Client: My target is the toxin-binding domain of a bacterial Xre/MbcA/ParS-like antitoxin: MTALDLYAQPAALPASDAARIGRLLGLKEDKALDDVTLADQVSRGLNPTSAAALGQVIGMPSVLGKLIPEATLRRARTSRKPLSREMSERLYEVSRVVDAVSRTYHGDTAAIVRFLNRPHQLLGGRTPLAMAQSSSAGADAVINLVRRADAGFAV

My starting design is a 71-residue minibinder: DEEYEMIMNNYREKYEYLVEYRAELRQALAEARANGASEEEIEDIEEDLEQVEELMEDTLEQRRKFLAKNQ

Predicted complex (target, then binder):
């Protein structure tokens, strides 16, 4: 079962943001994961496997050279050291957006990838992925955009 | 079309990345064992290797499901 399969099964989808984001980042489920422990792990640095886990959803071309320089990721892999705080925070912010988009599209990989990579006028012509990796405010803008699109069809 | 090719390319790129990562971890494991590394260090490498192999299996599963949808 992949992380995206959970988003297609709303009864099985964890209600906790930290639990869902932890799964997207490939963090072990055998530990109680809440907002504080997730923040601590991000601050200390994520395992390089988290980049691969996120690449499962957004594609490795979207990770390599965009979220994390390829040489930096390779050095972290070979030394088996955590990613820097900065890169771990970048993965975390993108995973927040991926969680929101995946919930909206019920784990539909094609729809999620399409949304993340399509330039959007309300994002100043930037893609949701580029906005998410730029800052926490950028990630918030994308999350709000997704929420408005859902609510707009109700209005 | 462009979206189909992008998605298939994403599966291929992820899988190729993971194959390389698995090879690195297998080498690290062999070296740790040959050098008499602690049980804890060996278990840490084995856990990373298991996670990478799980991601490889997940990638193949996602690709299979995507191909089935596209008739």
């Amino acid at each position: 079962m992949t992380a995206l399969d959970l988003y297609a099964q709303p009864a099985a989808l964890p209600a906790s943001d930290a639990a869902r984001i932890g799964r997207l980042l490939g963090l072990k489920e055998d530990k109680a994961l809440d907002d504080v422990t997730l923040a601590d792990q991000v601050s200390r640095g994520l395992n390089p496997t988290s980049a691969a886990a996120l690449g499962q959803v957004i594609g490795m071309p979207s990770v390599l050279g965009k979220l994390i320089p390829e040489a930096t990721l390779r050095r972290a892999r070979t030394s088996r050291k955590p990613l820097s705080r900065e890169m771990s925070e970048r993965l975390y912010e993108v995973s927040r957006v991926v969680d929101a988009v995946s919930r909206t599209y019920h784990g539909d990989t094609a729809a999620i990838v399409r949304f993340l990579n399509r330039p959007h006028q309300l994002l100043g012509g930037r893609t949701p992925l580029a906005m998410a990796q730029s800052s926490s405010a950028g990630a918030d803008a994308v999350i709000n955009l997704v929420r408005r699109a859902d609510a707009g069809f109700a209005v | 079309d462009e979206e189909y090719e992008m998605i298939m390319n994403n599966y291929r790129e992820k899988y190729e990345y993971l194959v390389e990562y698995r090879a690195e971890l297998r080498q690290a494991l062999a070296e740790a064992r040959a050098n008499g590394a602690s049980e804890e260090e060996i278990e840490d490498i084995e856990e990373d290797l298991e996670q990478v192999e799980e991601l490889m299996e997940d990638t193949l599963e996602q690709r299979r499901k995507f191909l089935a949808k596209n008739q």

How does it sit?

Consultant: Every structure and outcome here is a computed prediction, untested by experiment. The binder lays two helices against the target. On helix 1, M6 and I7 meet target V113 and A110, Y17 nestles among A52, M60, L64, L73 and R77, and E20 and E24 pair with R74 and R77. On helix 2, D48 and Q51 hydrogen-bond to target N47 and T49, while L55 rests on A52 and A53. Each candidate is compared with the parent sequence, meaning the best design so far.

Client: How does binding shift, if at all, with E13V in the binder?

Consultant: Predicted binding shifts sharply upward. On helix 1, E13 touches only target P61, whereas valine reaches M60 as well. A small hydrophobic group probably suits this nonpolar patch better than a carboxylate, which prefers water. E13V joins the parent sequence.

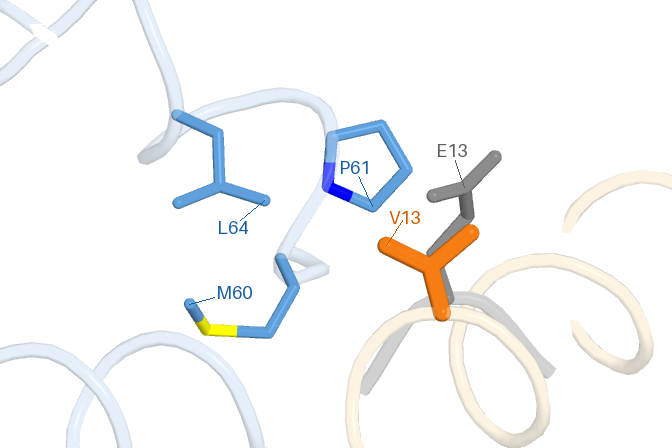
E13V beside target M60, P61 and L64, with the old side chain gray, the new one orange and target residues blue. Throughout, dashed lines are the polar contacts of just the one model drawn; the text goes by what most predictions agree on, which may be fewer bonds.

Client: Would one anticipate Y21M binding less well than the parent sequence?

Consultant: Yes, far weaker binding is predicted, so the edit is dropped. Methionine keeps this helix 1 tyrosine's contacts with target T49 and R77 and adds P48. Elsewhere, binder E41 loses a salt bridge to target R80, but the local contacts don't explain so large a fall.

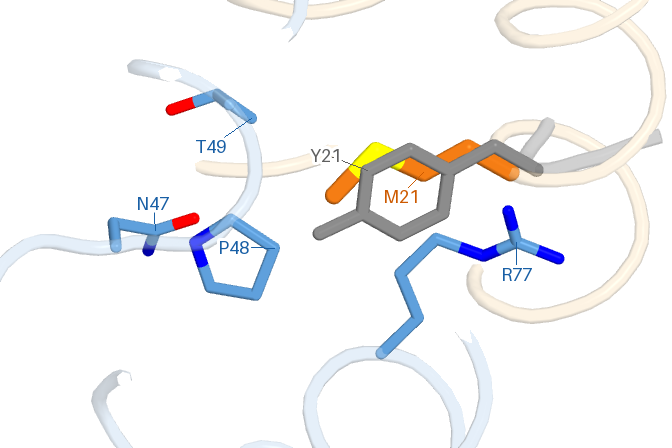
Y21M with target P48, T49 and R77.

Client: Is D48E together with E61A beneficial, detrimental or neutral?

Consultant: Neutral in the prediction, and neither is kept. On helix 2, the longer E48 trades a hydrogen bond to target N47 for a salt bridge with R80. A61 removes a negative charge near target D5 and makes no lasting contact. The two effects could be small or could cancel.

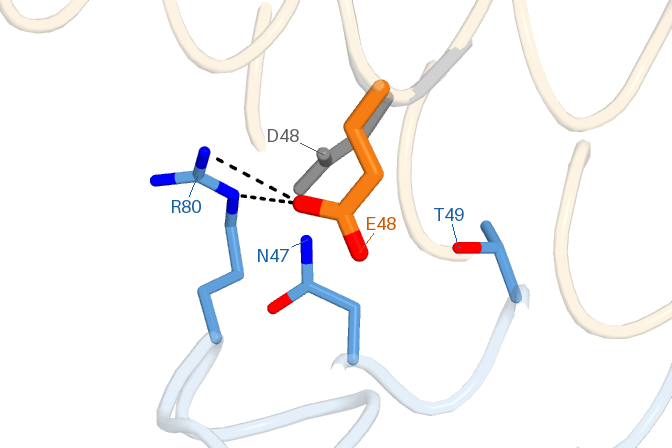
D48E with target N47, T49 and R80.

Client: Would N10Y count as an affinity-maturing edit?

Consultant: No, it badly erodes predicted affinity and is set aside. N10, on helix 1, lies against target G59. Tyrosine also reaches I58, P61 and V113, but binder V13 loses touch with target M60. The rigid ring may disturb how the helix seats, despite its wider reach.

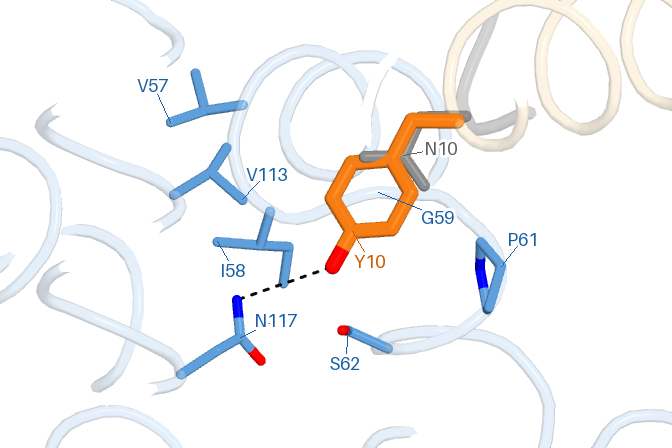
N10Y with target I58, G59, P61 and V113.

Client: Does I7M combined with I45T weaken binding?

Consultant: No, the pair is predicted to strengthen it. On helix 1, I7 touches only target A110, while flexible methionine spreads over T109, A110 and V113. On helix 2, T45 still leans on target R80 and adds a hydrogen bond that isoleucine cannot make. Binder D48 also gains a salt bridge to R80. Either edit could be responsible, and both enter the parent sequence.

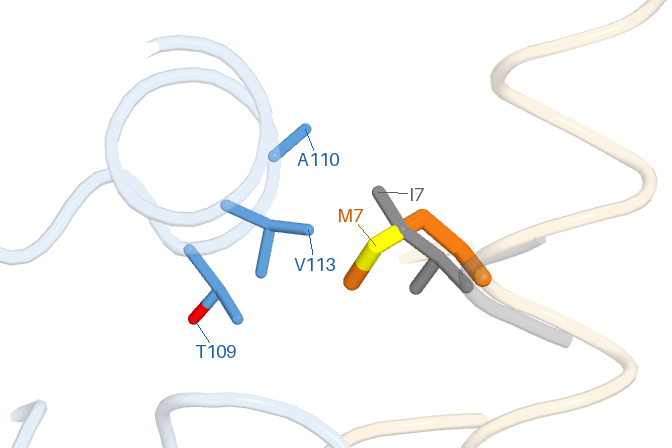
I7M with target T109, A110 and V113.

Client: Which way does binding move with Y21F and E61A?

Consultant: Downward, in the model, so both are left out. Phenylalanine lacks tyrosine's hydroxyl but keeps target T49 and R77 and adds P48. A61 again sheds the charge near target D5, and binder L55 slips off target A52. The loss can't be pinned on either edit alone.

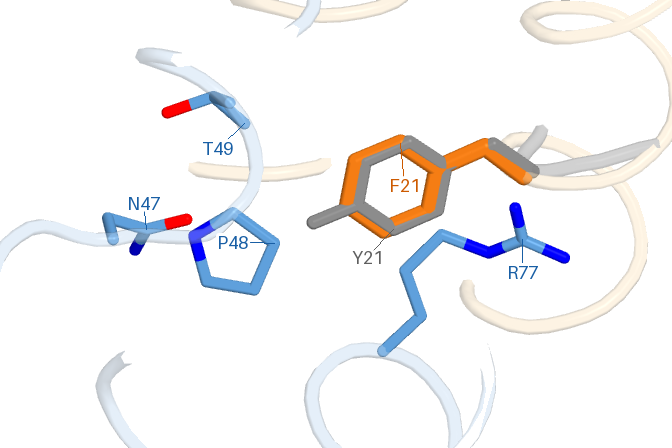
Y21F with target P48, T49 and R77.

Client: Should I expect L55I to bind less well than the parent sequence?

Consultant: Yes, much weaker binding is expected, and leucine stays. It sits against target A52 and A53 from helix 2, whereas isoleucine only grazes them and T49. The two are the same size, but isoleucine branches nearer the backbone, which probably fits this flat alanine surface poorly.

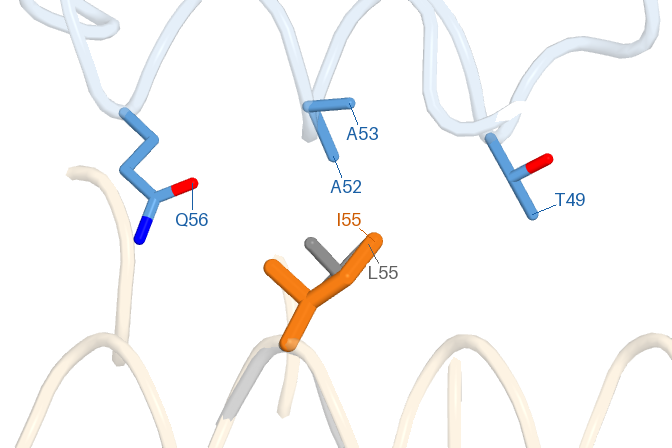
L55I with target T49, A52 and A53.

Client: Which label fits D48E alone: beneficial, detrimental or neutral?

Consultant: Detrimental, by prediction, so aspartate remains. In this parent sequence, D48 already holds both target N47 and R80, and glutamate keeps only R80. Nearby, binder Q51 loses its hydrogen bond to the target G26 backbone. Unlike before, the extra length buys no new salt bridge, which may explain why it now carries a cost.

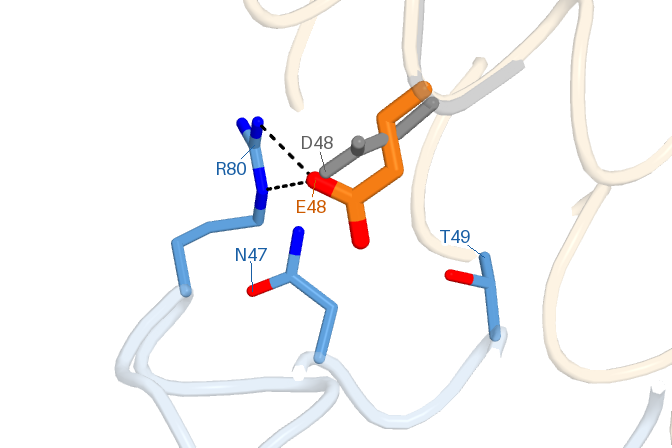
D48E with target N47, T49 and R80.

Client: Does K14T mature affinity?

Consultant: Yes, predicted affinity improves. K14, on helix 1, hydrogen-bonds to target Q56 and lies against Q56 and M60. Threonine gives up Q56, stays on M60 and hydrogen-bonds to its backbone. A short side chain bonded to the main chain may anchor the helix more firmly than a mobile lysine. K14T is carried forward.

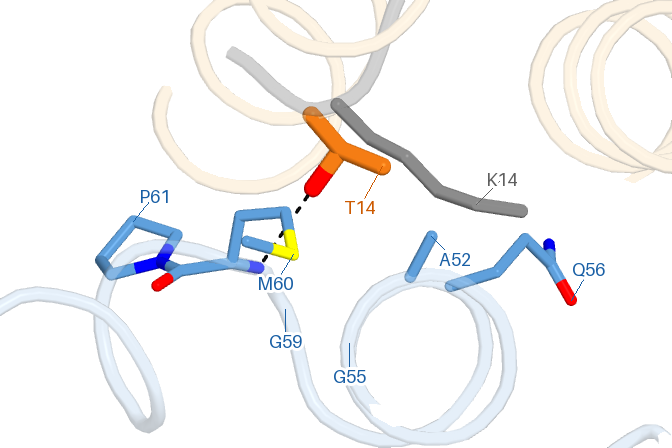
K14T with target Q56, M60 and P61.

Client: Do N9L and F66M together weaken binding?

Consultant: No, predicted binding looks unaffected, and neither is adopted. N9, on helix 1, only brushes target P61, and leucine finds no steady partner. On helix 2, F66 rests on target A110, which methionine scarcely reaches. Salt bridges from binder K65 and K69 to target D5 and D108 also vanish, suggesting that this end tolerates some loosening.

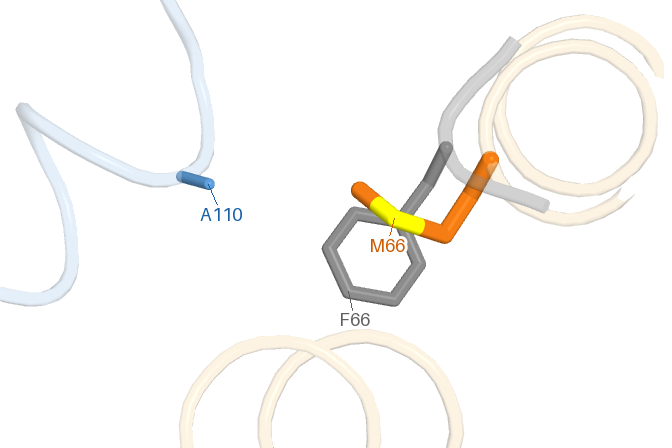
F66M with target A110.

Client: What shift, if any, comes with Y21L?

Consultant: Essentially none is predicted, so tyrosine stays. Y21 now touches target P48, T49, A52 and R77 and hydrogen-bonds to the T49 backbone, while leucine keeps only R77. Evidently neither ring nor hydroxyl is indispensable in this parent sequence. The contacts don't explain why leucine is tolerated when methionine fares so poorly in an earlier one.

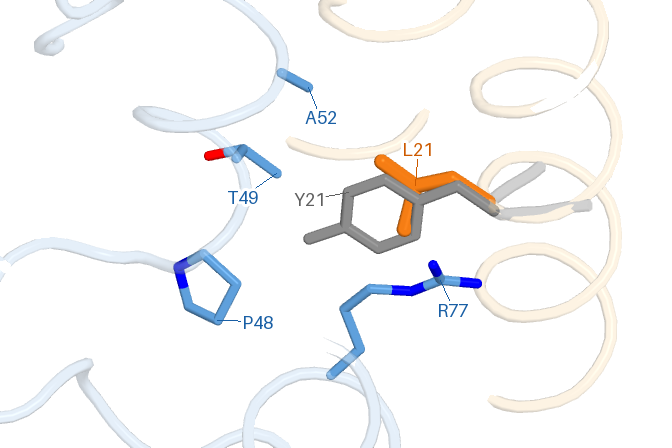
Y21L with target P48, T49, A52 and R77.

Client: Would one anticipate weaker binding from Y17W with Q51T?

Consultant: No, comparable binding is predicted, and the parent sequence stands. Tryptophan keeps tyrosine's contacts with target M60, L64, L73 and R77, adding A52 and a backbone hydrogen bond to R77. The shorter T51 still touches target T49 but loses the hydrogen bonds to it and to G26. A gain on one helix might offset a loss on the other.

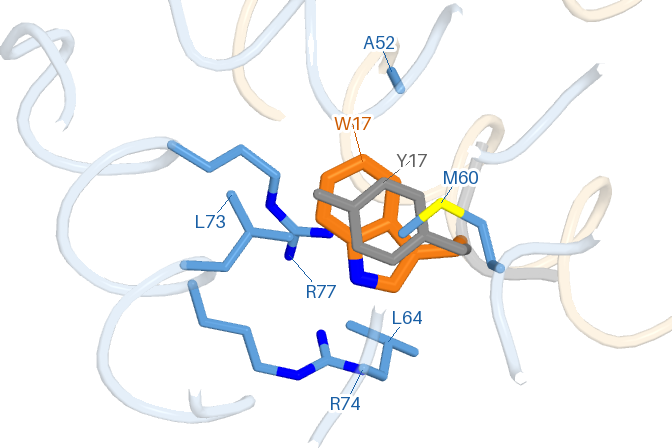
Y17W with target A52, M60, L64, L73 and R77.

Client: Would you label E61L beneficial, detrimental or neutral?

Consultant: Neutral, as modelled, and it isn't retained. E61 has no stable target contact by now, and leucine just skims target T2. A hydrophobic group at this edge seems to have too little surface to bury.

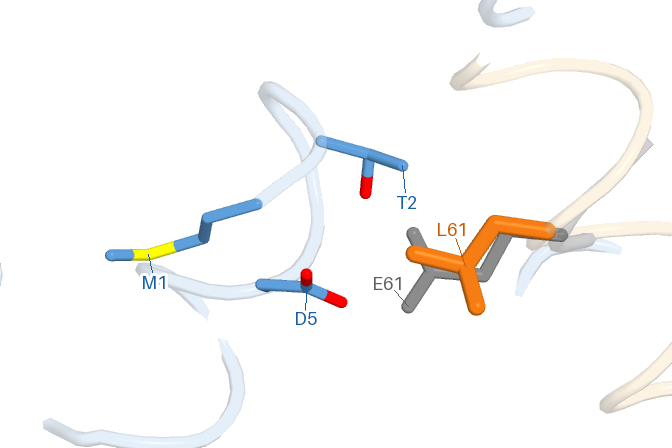
E61L with target M1, T2 and D5.

Client: Would T59G be considered affinity-maturing?

Consultant: No, computed affinity stays flat, so threonine remains. Either residue makes only glancing contact with target Q56 from helix 2, so removing the side chain costs the interface little. Glycine does tend to destabilize helices, though.

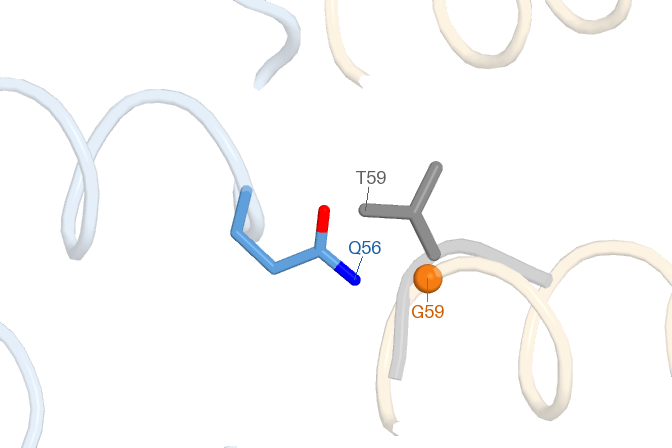
T59G with target Q56.

Client: Does D58N weaken binding?

Consultant: No, the prediction is about the same, and the edit is passed over. On helix 2, both residues lie against target T2 and Q56. They have similar shapes, so the negative charge appears to matter little here.

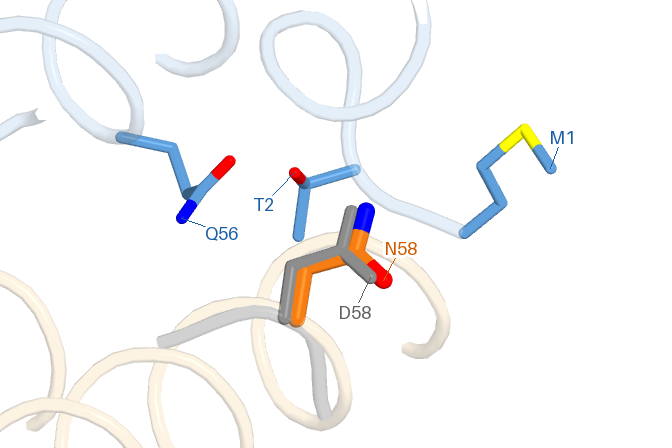
D58N with target T2 and Q56.

Client: How does binding respond to N10R plus E61K?

Consultant: It holds level in the model, and neither goes forward. Arginine leaves target G59, keeps P61, reaches V113 and hydrogen-bonds to S62 and the I58 backbone. K61 hardly meets target M1 and T2. Position 10 can apparently take a long, flexible side chain, so tyrosine's trouble may be shape more than size, though the second edit clouds the comparison.

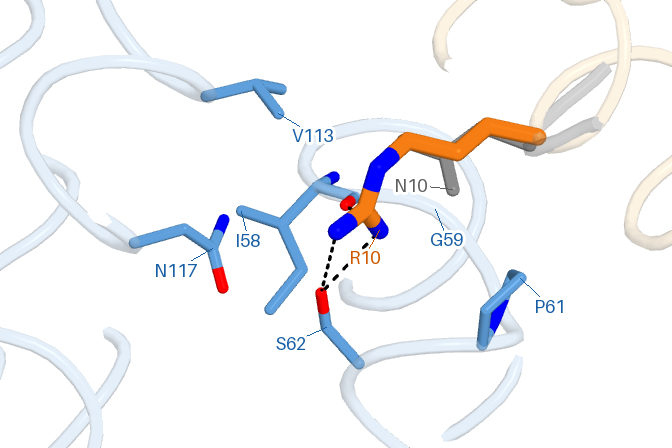
N10R with target I58, P61, S62 and V113.

Client: Is A28S expected to bind less well than the parent sequence?

Consultant: No, similar binding is expected, and alanine stays. From helix 1, both side chains are at the limit of reach of target R80, and the added hydroxyl makes no hydrogen bond to it.

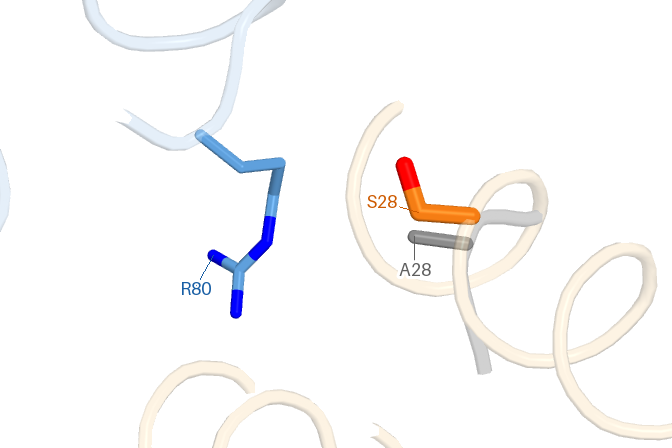
A28S with target R80.

Client: Beneficial, detrimental or neutral for E47Q?

Consultant: The prediction is neutral, so glutamate is retained. This helix 2 position only brushes target K28, before and after. There is no salt bridge to lose, which probably explains why removing the charge matters so little.

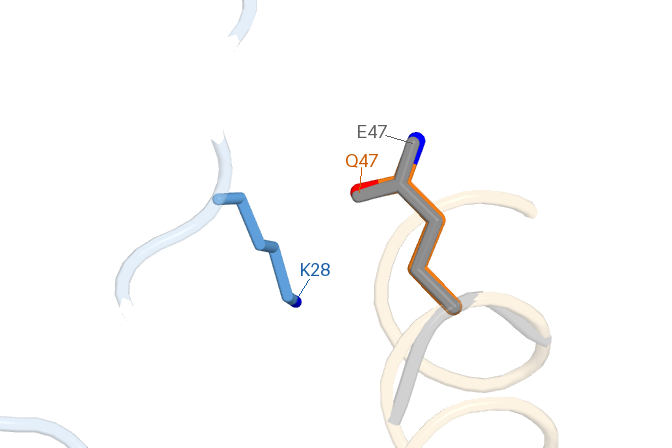
E47Q with target K28.

Client: Which design comes out best overall?

Consultant: The one carrying I7M, E13V, K14T and I45T, which is predicted to bind far better than the start, with a confidently modelled interface: DEEYEMMMNNYRVTYEYLVEYRAELRQALAEARANGASEEEIEDTEEDLEQVEELMEDTLEQRRKFLAKNQ

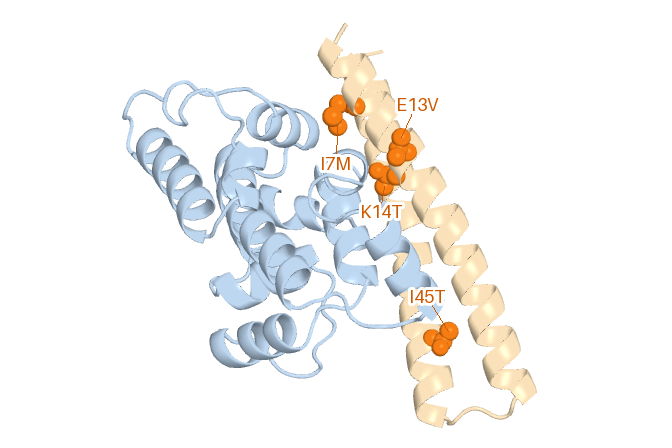
The final complex, with the target pale blue, the binder pale orange and side chains that differ from the start as orange spheres.

Client: What does this target want from a binder?

Consultant: On helix 1, the predictions favor compact side chains facing target M60 and P61: a hydrophobic valine at binder position 13 and a hydrogen-bonding threonine at 14. An aromatic at 17 covers target M60, L64, L73 and R77, flanked by glutamates at 20 and 24 that meet the target's arginines. Tyrosine is the safest choice at 21, though leucine is tolerated. Methionine at 7, over target A110 and V113, is favored jointly with threonine at 45, beside target R80.

On helix 2, they favor the short aspartate at 48, linking target N47 and R80, and leucine at 55, against target A52 and A53. They argue against tyrosine at 10, methionine at 21, isoleucine at 55, and glutamate at 48 once aspartate reaches both partners. Edits at binder positions 28, 47, 58, 59 and 61 make little predicted difference, and added contacts alone are no guarantee of a better design.